The binder covers a largely helical face of a DUF4404 family protein, where small and aliphatic side chains lie among several acidic ones. The target sequence, possibly a single domain of that protein, is: MGADNPVSIGGSVQGQNVVIGGTQEVHGNLSITVGAGPGPADERERLQQLIDQLTAELSRVPAEHAAEVDEVVLAAEDAVRETEGDSPEQGRLRLRGEALTRAAARLAEIGPGIVALATQVAEAITRFG

The binder is a nanobody, and it starts as: QVQLVESGGGLVQAEGSLRLSCLVSGDVPSVYVIGWYRQAPGKQREFVARIFHNDLTSYADSVRGRFTISKDNSKKTLYLQMGSLQPEDTAVYYCRLVSGRYYWGQGTQVTVSS

The predicted pose of the binder on its target:
Amino acid sequence: MGADNPVSIGGSVQGQNVVIGGTQEVHGNLSITVGAGPGPADERERLQQLIDQLTAELSRVPAEHAAEVDEVVLAAEDAVRETEGDSPEQGRLRLRGEALTRAAARLAEIGPGIVALATQVAEAITRFG
Amino acid sequence: QVQLVESGGGLVQAEGSLRLSCLVSGDVPSVYVIGWYRQAPGKQREFVARIFHNDLTSYADSVRGRFTISKDNSKKTLYLQMGSLQPEDTAVYYCRLVSGRYYWGQGTQVTVSS
């Protein structure tokens, strides 16, 4: 059942980064960080933030490139899904990351930062293996 | 497997309004884009509007300002509110989901009379 919209499963904040979403703005005034370093929840939260940033860039791509945007979305969903298995394998995670960066490269001249964000997603998913 | 079923098409006078719906059944993952395409007689299918899983939207220039895309996750339904309709908007409108693969609905006819 894909009824959920998993863009943000709450405002879990462990780092110094500002998460901007929804109707209220929470800007770089995060005050208290509990814990010493990143944990498994932090890796998932970072991946979600990167996906949100990538999606924002994709939403600005002109309509005549809708097919290339769709390819990036498909590859990004595959990458995220690969991290959600019981025992994600590094080989499969790397394969998904490479597919995502390849799809994003087709938009390199159109959307600033799409390739960079796709590359960061590709790197982030390897942390689940 | 996902299925998409469009509804809400029909005959409407120029300058009129119409709302299309697309009911989504099946499992939809956390990252996706869903939207509307249309195909007029003798023409290729063209992009109309889309909405991403996090509610960001984009529109074809020809419909910007006249059409509004939205979704209701609790009802698993995508909407296209079409205003200021013109005869050139006459087409079969298709719901399309990008999620693990490509999904298309069967389409719903919109006819705008002058």

Structures are modelled, and any gain, loss or tie in binding is a computed judgment, not a measurement. Residues are numbered sequentially along each chain, without an antibody scheme. Every round makes its changes to the template, meaning the best design so far.

For Ile34Met + Leu56Ala in round 1, predicted binding is much lower. Binder Leu56, in CDR2, lies against target Thr55, Ala56 and Ser59, whereas alanine only grazes Ser59. The binder moves, and its Val98 loses target Asp70. CDR1 position 34 has no consistent target contact in either form, but methionine could disturb the fold, so neither change can be blamed alone.

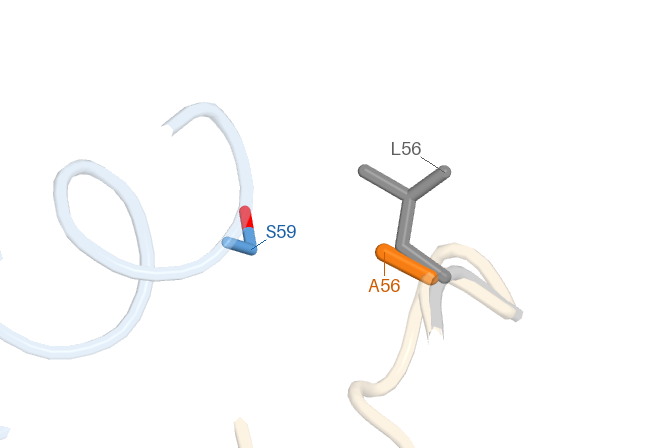
Leu56Ala near target Ser59, the old binder overlaid on the new pose, with the old side chain gray, the new one orange and target residues blue. Only one of the repeated predictions is pictured each time, with dashes for its possible hydrogen bonds; the text counts only contacts that most of the models share.

Round 2 examines Val98Phe + Gly100Tyr, and the prediction is a large loss relative to the template. In CDR3, Val98 sits against target Asp70, Val73 and Leu74, and the Gly100 backbone hydrogen-bonds to target Glu77. The variant cannot be placed reliably. An aromatic ring may be too bulky at one or both positions.

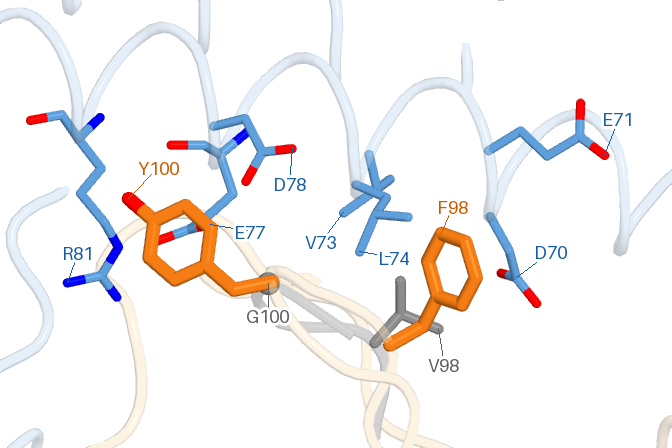
Val98Phe + Gly100Tyr overlaid on the template's pose, near target Asp70, Val73, Leu74 and Glu77.

Round 3 logs Val33Phe + Arg50Asn as likely a far looser binder. Val33 of CDR1 touches target Val73, while Arg50 of CDR2 runs along target Ala66 and Val69 and forms a salt bridge with Asp70. No dependable complex emerges. Phenylalanine may crowd its site, and asparagine has neither arginine's reach nor its charge.

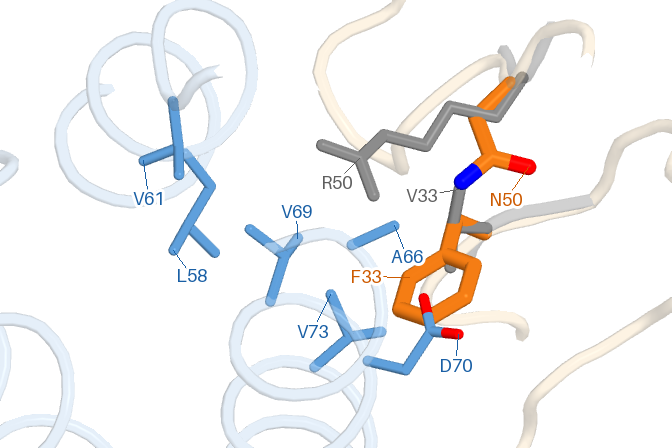
Val33Phe + Arg50Asn overlaid on the template's pose, near target Ala66, Val69, Asp70 and Val73.

With Arg50Tyr in round 4, binding is expected to fall sharply. This single change is enough to leave the binder's placement uncertain. A rigid, neutral ring is probably a poor substitute for a flexible chain that can lie along target Ala66 and Val69 and end in a positive charge by Asp70.

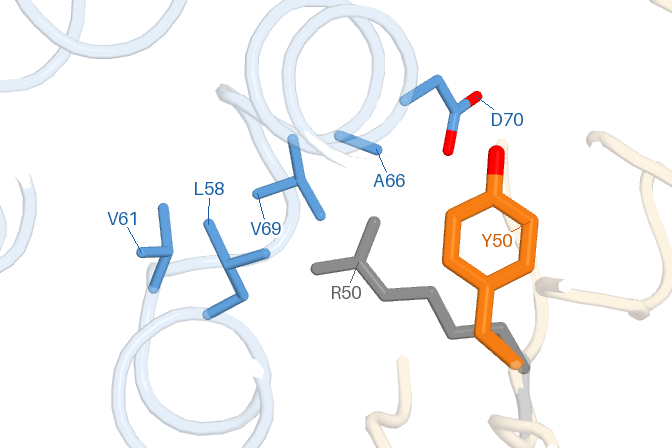
Arg50Tyr overlaid on the template's pose, near target Ala66, Val69 and Asp70.

In round 5, the Ser30Asn + Phe52Tyr variant is predicted to bind less tightly. Phe52 of CDR2 lies across target Thr55, Leu58, Ser59, Val69 and Val73. Tyrosine loses Val73 as the binder repositions, although binder Ser58 gains a hydrogen bond to the target Ser59 backbone. Ser30 of CDR1 skims target Val80 and Glu84, and asparagine skims only Glu84. A hydroxyl may suit the largely nonpolar site of Phe52 poorly, but the two changes are not separated.

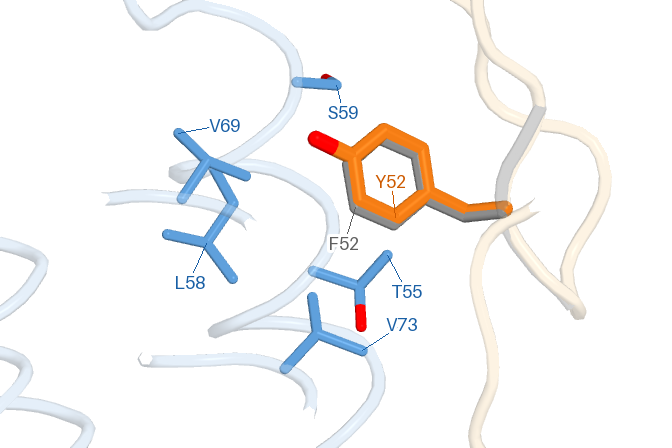
Phe52Tyr among target Thr55, Leu58, Ser59, Val69 and Val73.

For Leu56Ser in round 6, predicted binding is higher, and the variant becomes the template. Serine gives up leucine's packing and only brushes target Ala56 and Ser59. The new contacts arise elsewhere: binder His53 hydrogen-bonds to target Asp52, binder Asn54 to that residue's backbone, and binder Tyr102 meets target Leu74. A small polar residue may let CDR2 settle differently. Size alone seems an insufficient explanation, given how the alanine variant fares in round 1.

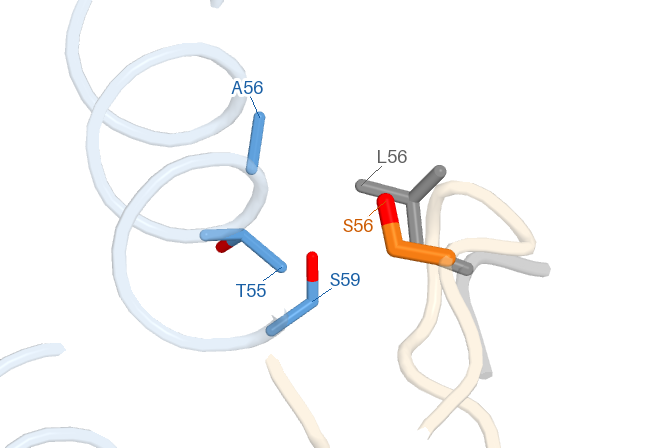
Leu56Ser beside target Thr55, Ala56 and Ser59.

Round 7 examines His53Phe, and the computed result is a loss. Both rings at this CDR2 position rest against target Thr55. Phenylalanine adds target Ile51 but cannot make histidine's hydrogen bond to Asp52, and the extra nonpolar contact apparently does not compensate.

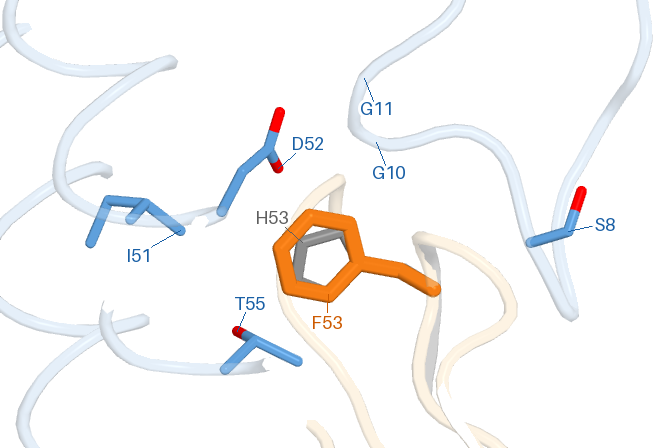
His53Phe near target Ile51, Asp52 and Thr55, the old binder overlaid on the new pose.

Round 8 logs Val33Ala as likely on par with the template. Alanine still reaches target Val73, and binder Arg50 gains a hydrogen bond to the target Ala66 backbone. A methyl group seems sufficient here, but without a gain the template keeps valine.

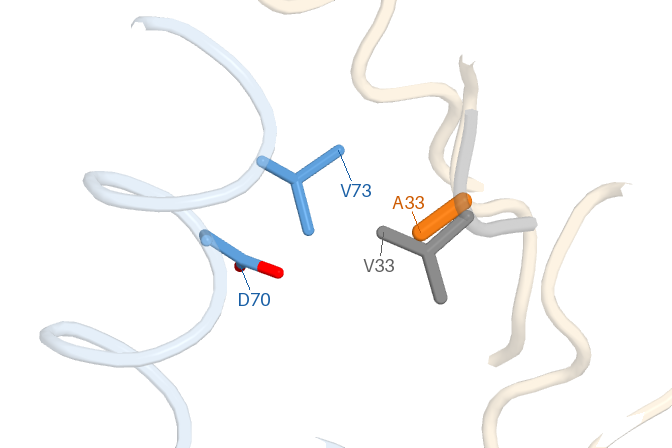
Val33Ala beside target Asp70 and Val73.

With Pro29Gly + Tyr102Pro in round 9, binding is expected to decrease greatly. In the template, Pro29 of CDR1 rests against target Glu77 and Tyr102 of CDR3 against target Leu74. The variant's position is unresolved. Glycine loosens a backbone, while proline constrains it and removes an amide hydrogen, so either loop could be distorted.

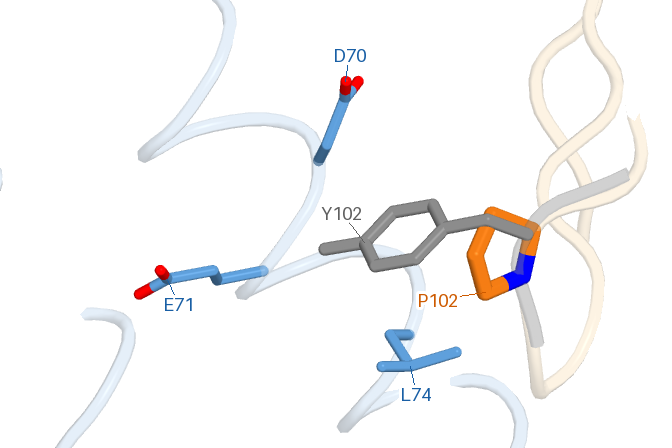
Tyr102Pro overlaid on the template's pose, near target Asp70, Glu71 and Leu74.

In round 10, the Arg50Lys + Ser99Lys variant is predicted to bind far less tightly, and its docking is unreliable. In this template, Arg50 contacts target Ala66 and Val69 without its earlier salt bridge, and Ser99 of CDR3 lightly touches target Leu74 and Glu77. Lysine preserves the charge at position 50, so arginine's shape may matter, although the second lysine could equally be responsible.

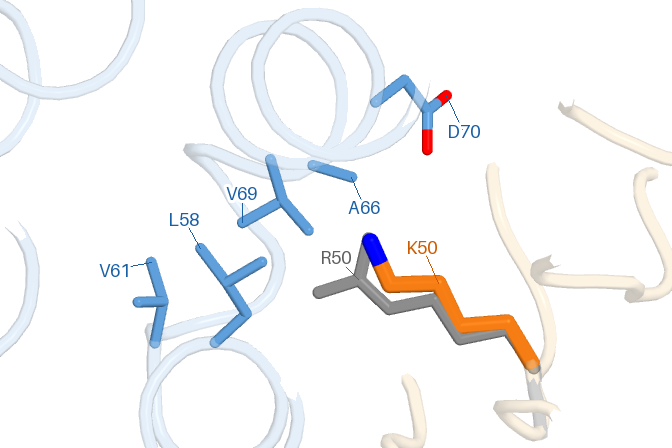
Arg50Lys overlaid on the template's pose, near target Ala66, Val69 and Asp70.

For Ser56Tyr + Gly100Trp in round 11, predicted binding is higher, and both changes enter the template. Where serine makes only glancing contact, tyrosine covers target Thr55, Ala56 and Ser59 and hydrogen-bonds to Asp52, a good use of a flat ring with a polar tip. Binder Asn54 trades its bond to the Asp52 backbone for one to the side chain, and binder His53 loses its bond there. Tryptophan lies against target Arg81, replacing glycine's backbone bond to Glu77. This round alone cannot divide the credit.

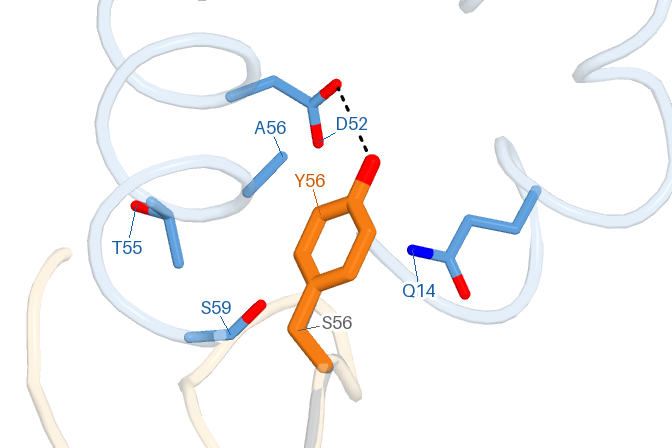
Ser56Tyr near target Asp52, Thr55, Ala56 and Ser59, the old binder overlaid on the new pose.

Round 12 examines Tyr56Leu + Tyr102Pro, and the prediction is a large loss. Of tyrosine's partners, leucine keeps only target Ser59, and proline no longer holds target Leu74. The binder shifts, separating its Phe52 from target Val73 and its Asn54 from target Asp52. Tyr102Pro also appears in the poor round 9 variant, which makes it a suspect.

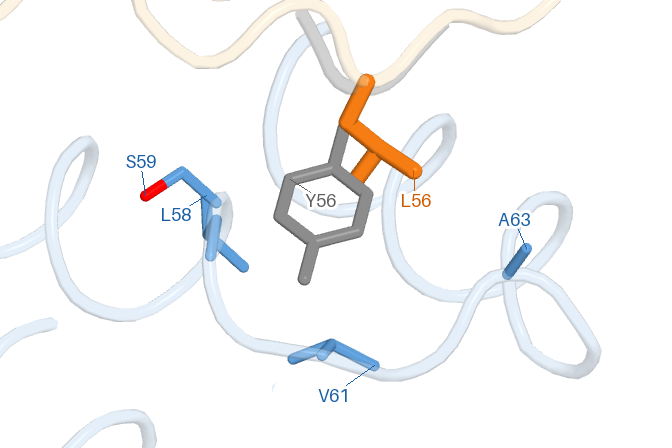
Tyr56Leu near target Leu58, Ser59, Val61 and Ala63, the old binder overlaid on the new pose.

Round 13 logs Ser30His as likely a looser binder. Serine only skims target Val80 and Glu84, whereas histidine hydrogen-bonds to Glu84. The contacts do not explain the loss, and they show that an added hydrogen bond need not improve a prediction.

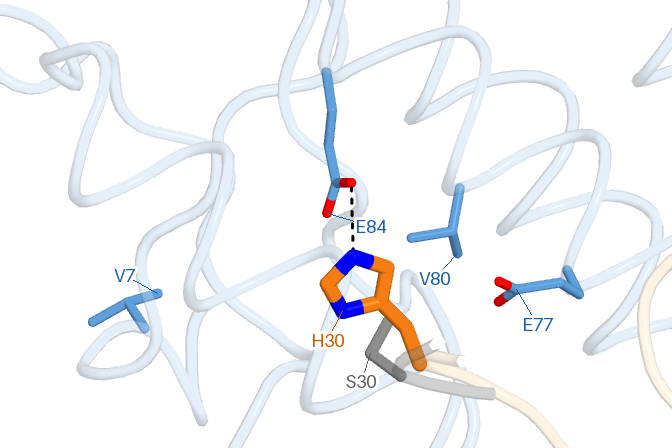
Ser30His near target Glu77, Val80 and Glu84.

With Trp100Gly in round 14, binding is expected to stay level, and the template keeps tryptophan. Contact with target Arg81 disappears while the backbone bond to Glu77 returns. Since this undoes half of round 11 at no evident cost, that gain probably comes mainly from Ser56Tyr. Tolerance of a large ring here also points to Val98Phe as the likelier problem in round 2.

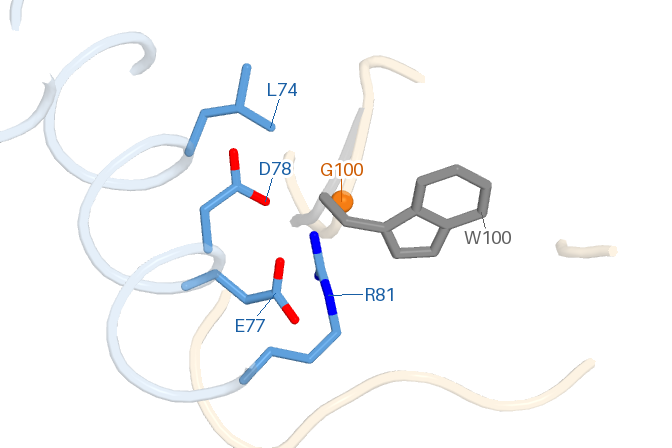
Trp100Gly near target Leu74, Glu77, Asp78 and Arg81.

In round 15, the Pro29Gly + Tyr56Leu variant is predicted to bind about as tightly as the template, which stays unchanged. Leucine keeps target Ala56 and Ser59 but loses Thr55 and Asp52, and binder Asn54 also releases Asp52. Glycine only grazes target Glu77, but the binder moves and its Ser30 backbone bonds to that residue, perhaps offsetting the losses. As these two changes are tolerated together, Tyr102Pro is the probable cause in rounds 9 and 12.

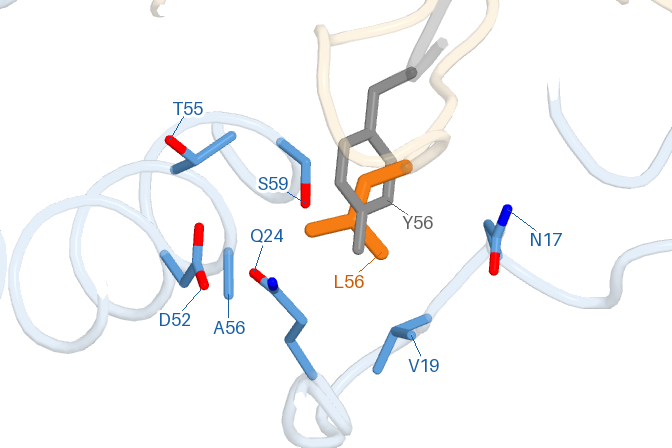
Tyr56Leu near target Asp52, Thr55, Ala56 and Ser59.

For Val31Ile + Arg96Thr in round 16, predicted binding is lower. In CDR1, isoleucine keeps valine's contacts with target Ile51, Glu77 and Val80 and adds a backbone bond to Glu77. In CDR3, threonine cannot replace the salt bridge from Arg96 to target Asp70. Binder Tyr102 now touches Asp70, but binder Val98 loses target Val73 and Leu74. The missing charge pair is the more plausible cause, though it is not tested alone.

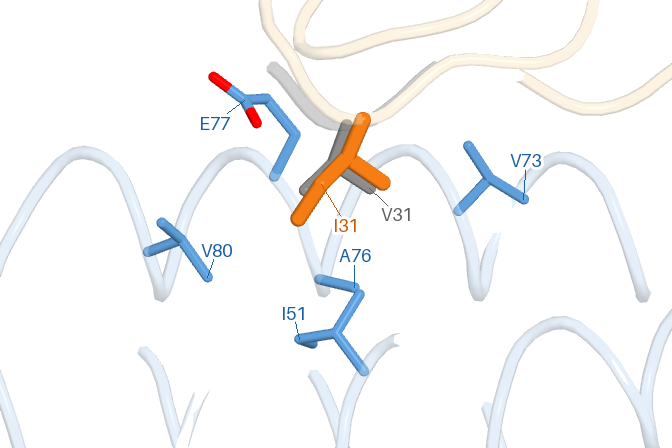
Val31Ile near target Ile51, Glu77 and Val80.

Round 17 examines Asn54Ser + Thr57Phe, and the computed result is a large loss, with no trustworthy binding geometry. Both positions are in CDR2, where Asn54 bonds to target Asp52 and rests against Thr55, and Thr57 just reaches target Ser59. Serine may be too short for that bond, or phenylalanine may reshape the loop.

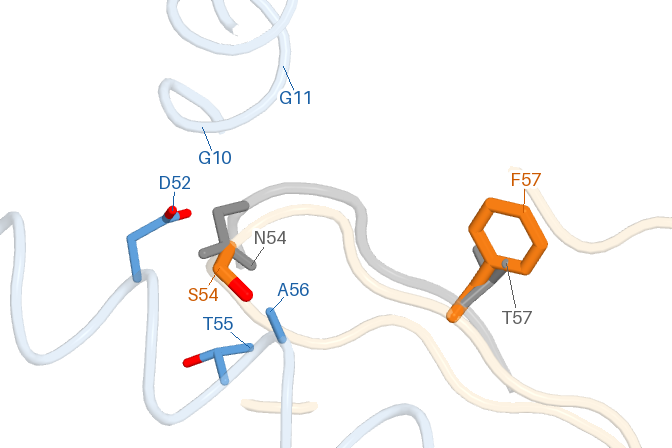
Asn54Ser + Thr57Phe overlaid on the template's pose, near target Asp52, Thr55 and Ala56.

Round 18 logs Asn54Gly + Tyr102Ser as likely a looser binder. Glycine gives up target Asp52 and Thr55, and serine gives up target Leu74. Binder Val98 also loses target Val73 and Leu74, and framework Phe47 loses target Ala66. Trimming both side chains seems to loosen the wider interface, though their shares are unknown.

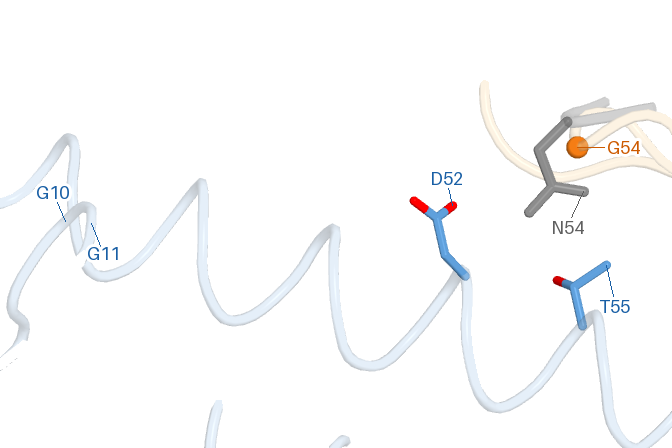
Asn54Gly near target Asp52 and Thr55.

The best design overall is the round 11 template, which carries Leu56Tyr + Gly100Trp relative to the start. It has a confidently modelled interface and far better predicted binding than the starting design. Its sequence is: QVQLVESGGGLVQAEGSLRLSCLVSGDVPSVYVIGWYRQAPGKQREFVARIFHNDYTSYADSVRGRFTISKDNSKKTLYLQMGSLQPEDTAVYYCRLVSWRYYWGQGTQVTVSS

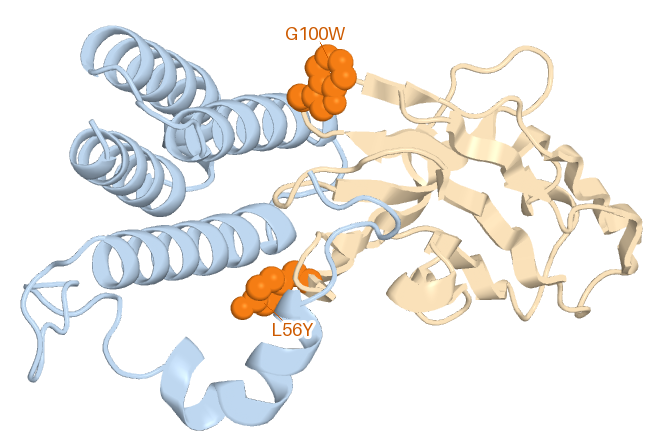
The whole final complex, target pale blue and binder pale orange, with side chains that differ from the start as orange spheres.

The predictions favor a binder that covers the nonpolar middle of this face and pairs with the acids around it. Binder Phe52 spans the patch around target Leu58, Val69 and Val73, and binder Val98 and Tyr102 cover target Leu74. Binder Val31 meets target Ile51 and Val80, and framework Phe47 meets target Ala63 and Ala66. Target Asp70 appears to want the positive charge of binder Arg96, and no tested replacement of binder Arg50 holds up. Near target Asp52, polar groups are favored: histidine at binder position 53, asparagine at 54 and tyrosine at 56, although leucine at 56 ties when paired with Gly29.

Binder position 33 accepts valine or alanine, and position 100 accepts glycine or tryptophan. The predictions argue against tyrosine at 50, phenylalanine at 53, histidine at 30 and, very probably, proline at 102. On evidence from paired changes only, they also discourage aromatic bulk at 33 or 98, a hydroxyl on the ring at 52, and shorter side chains at 54 or 96.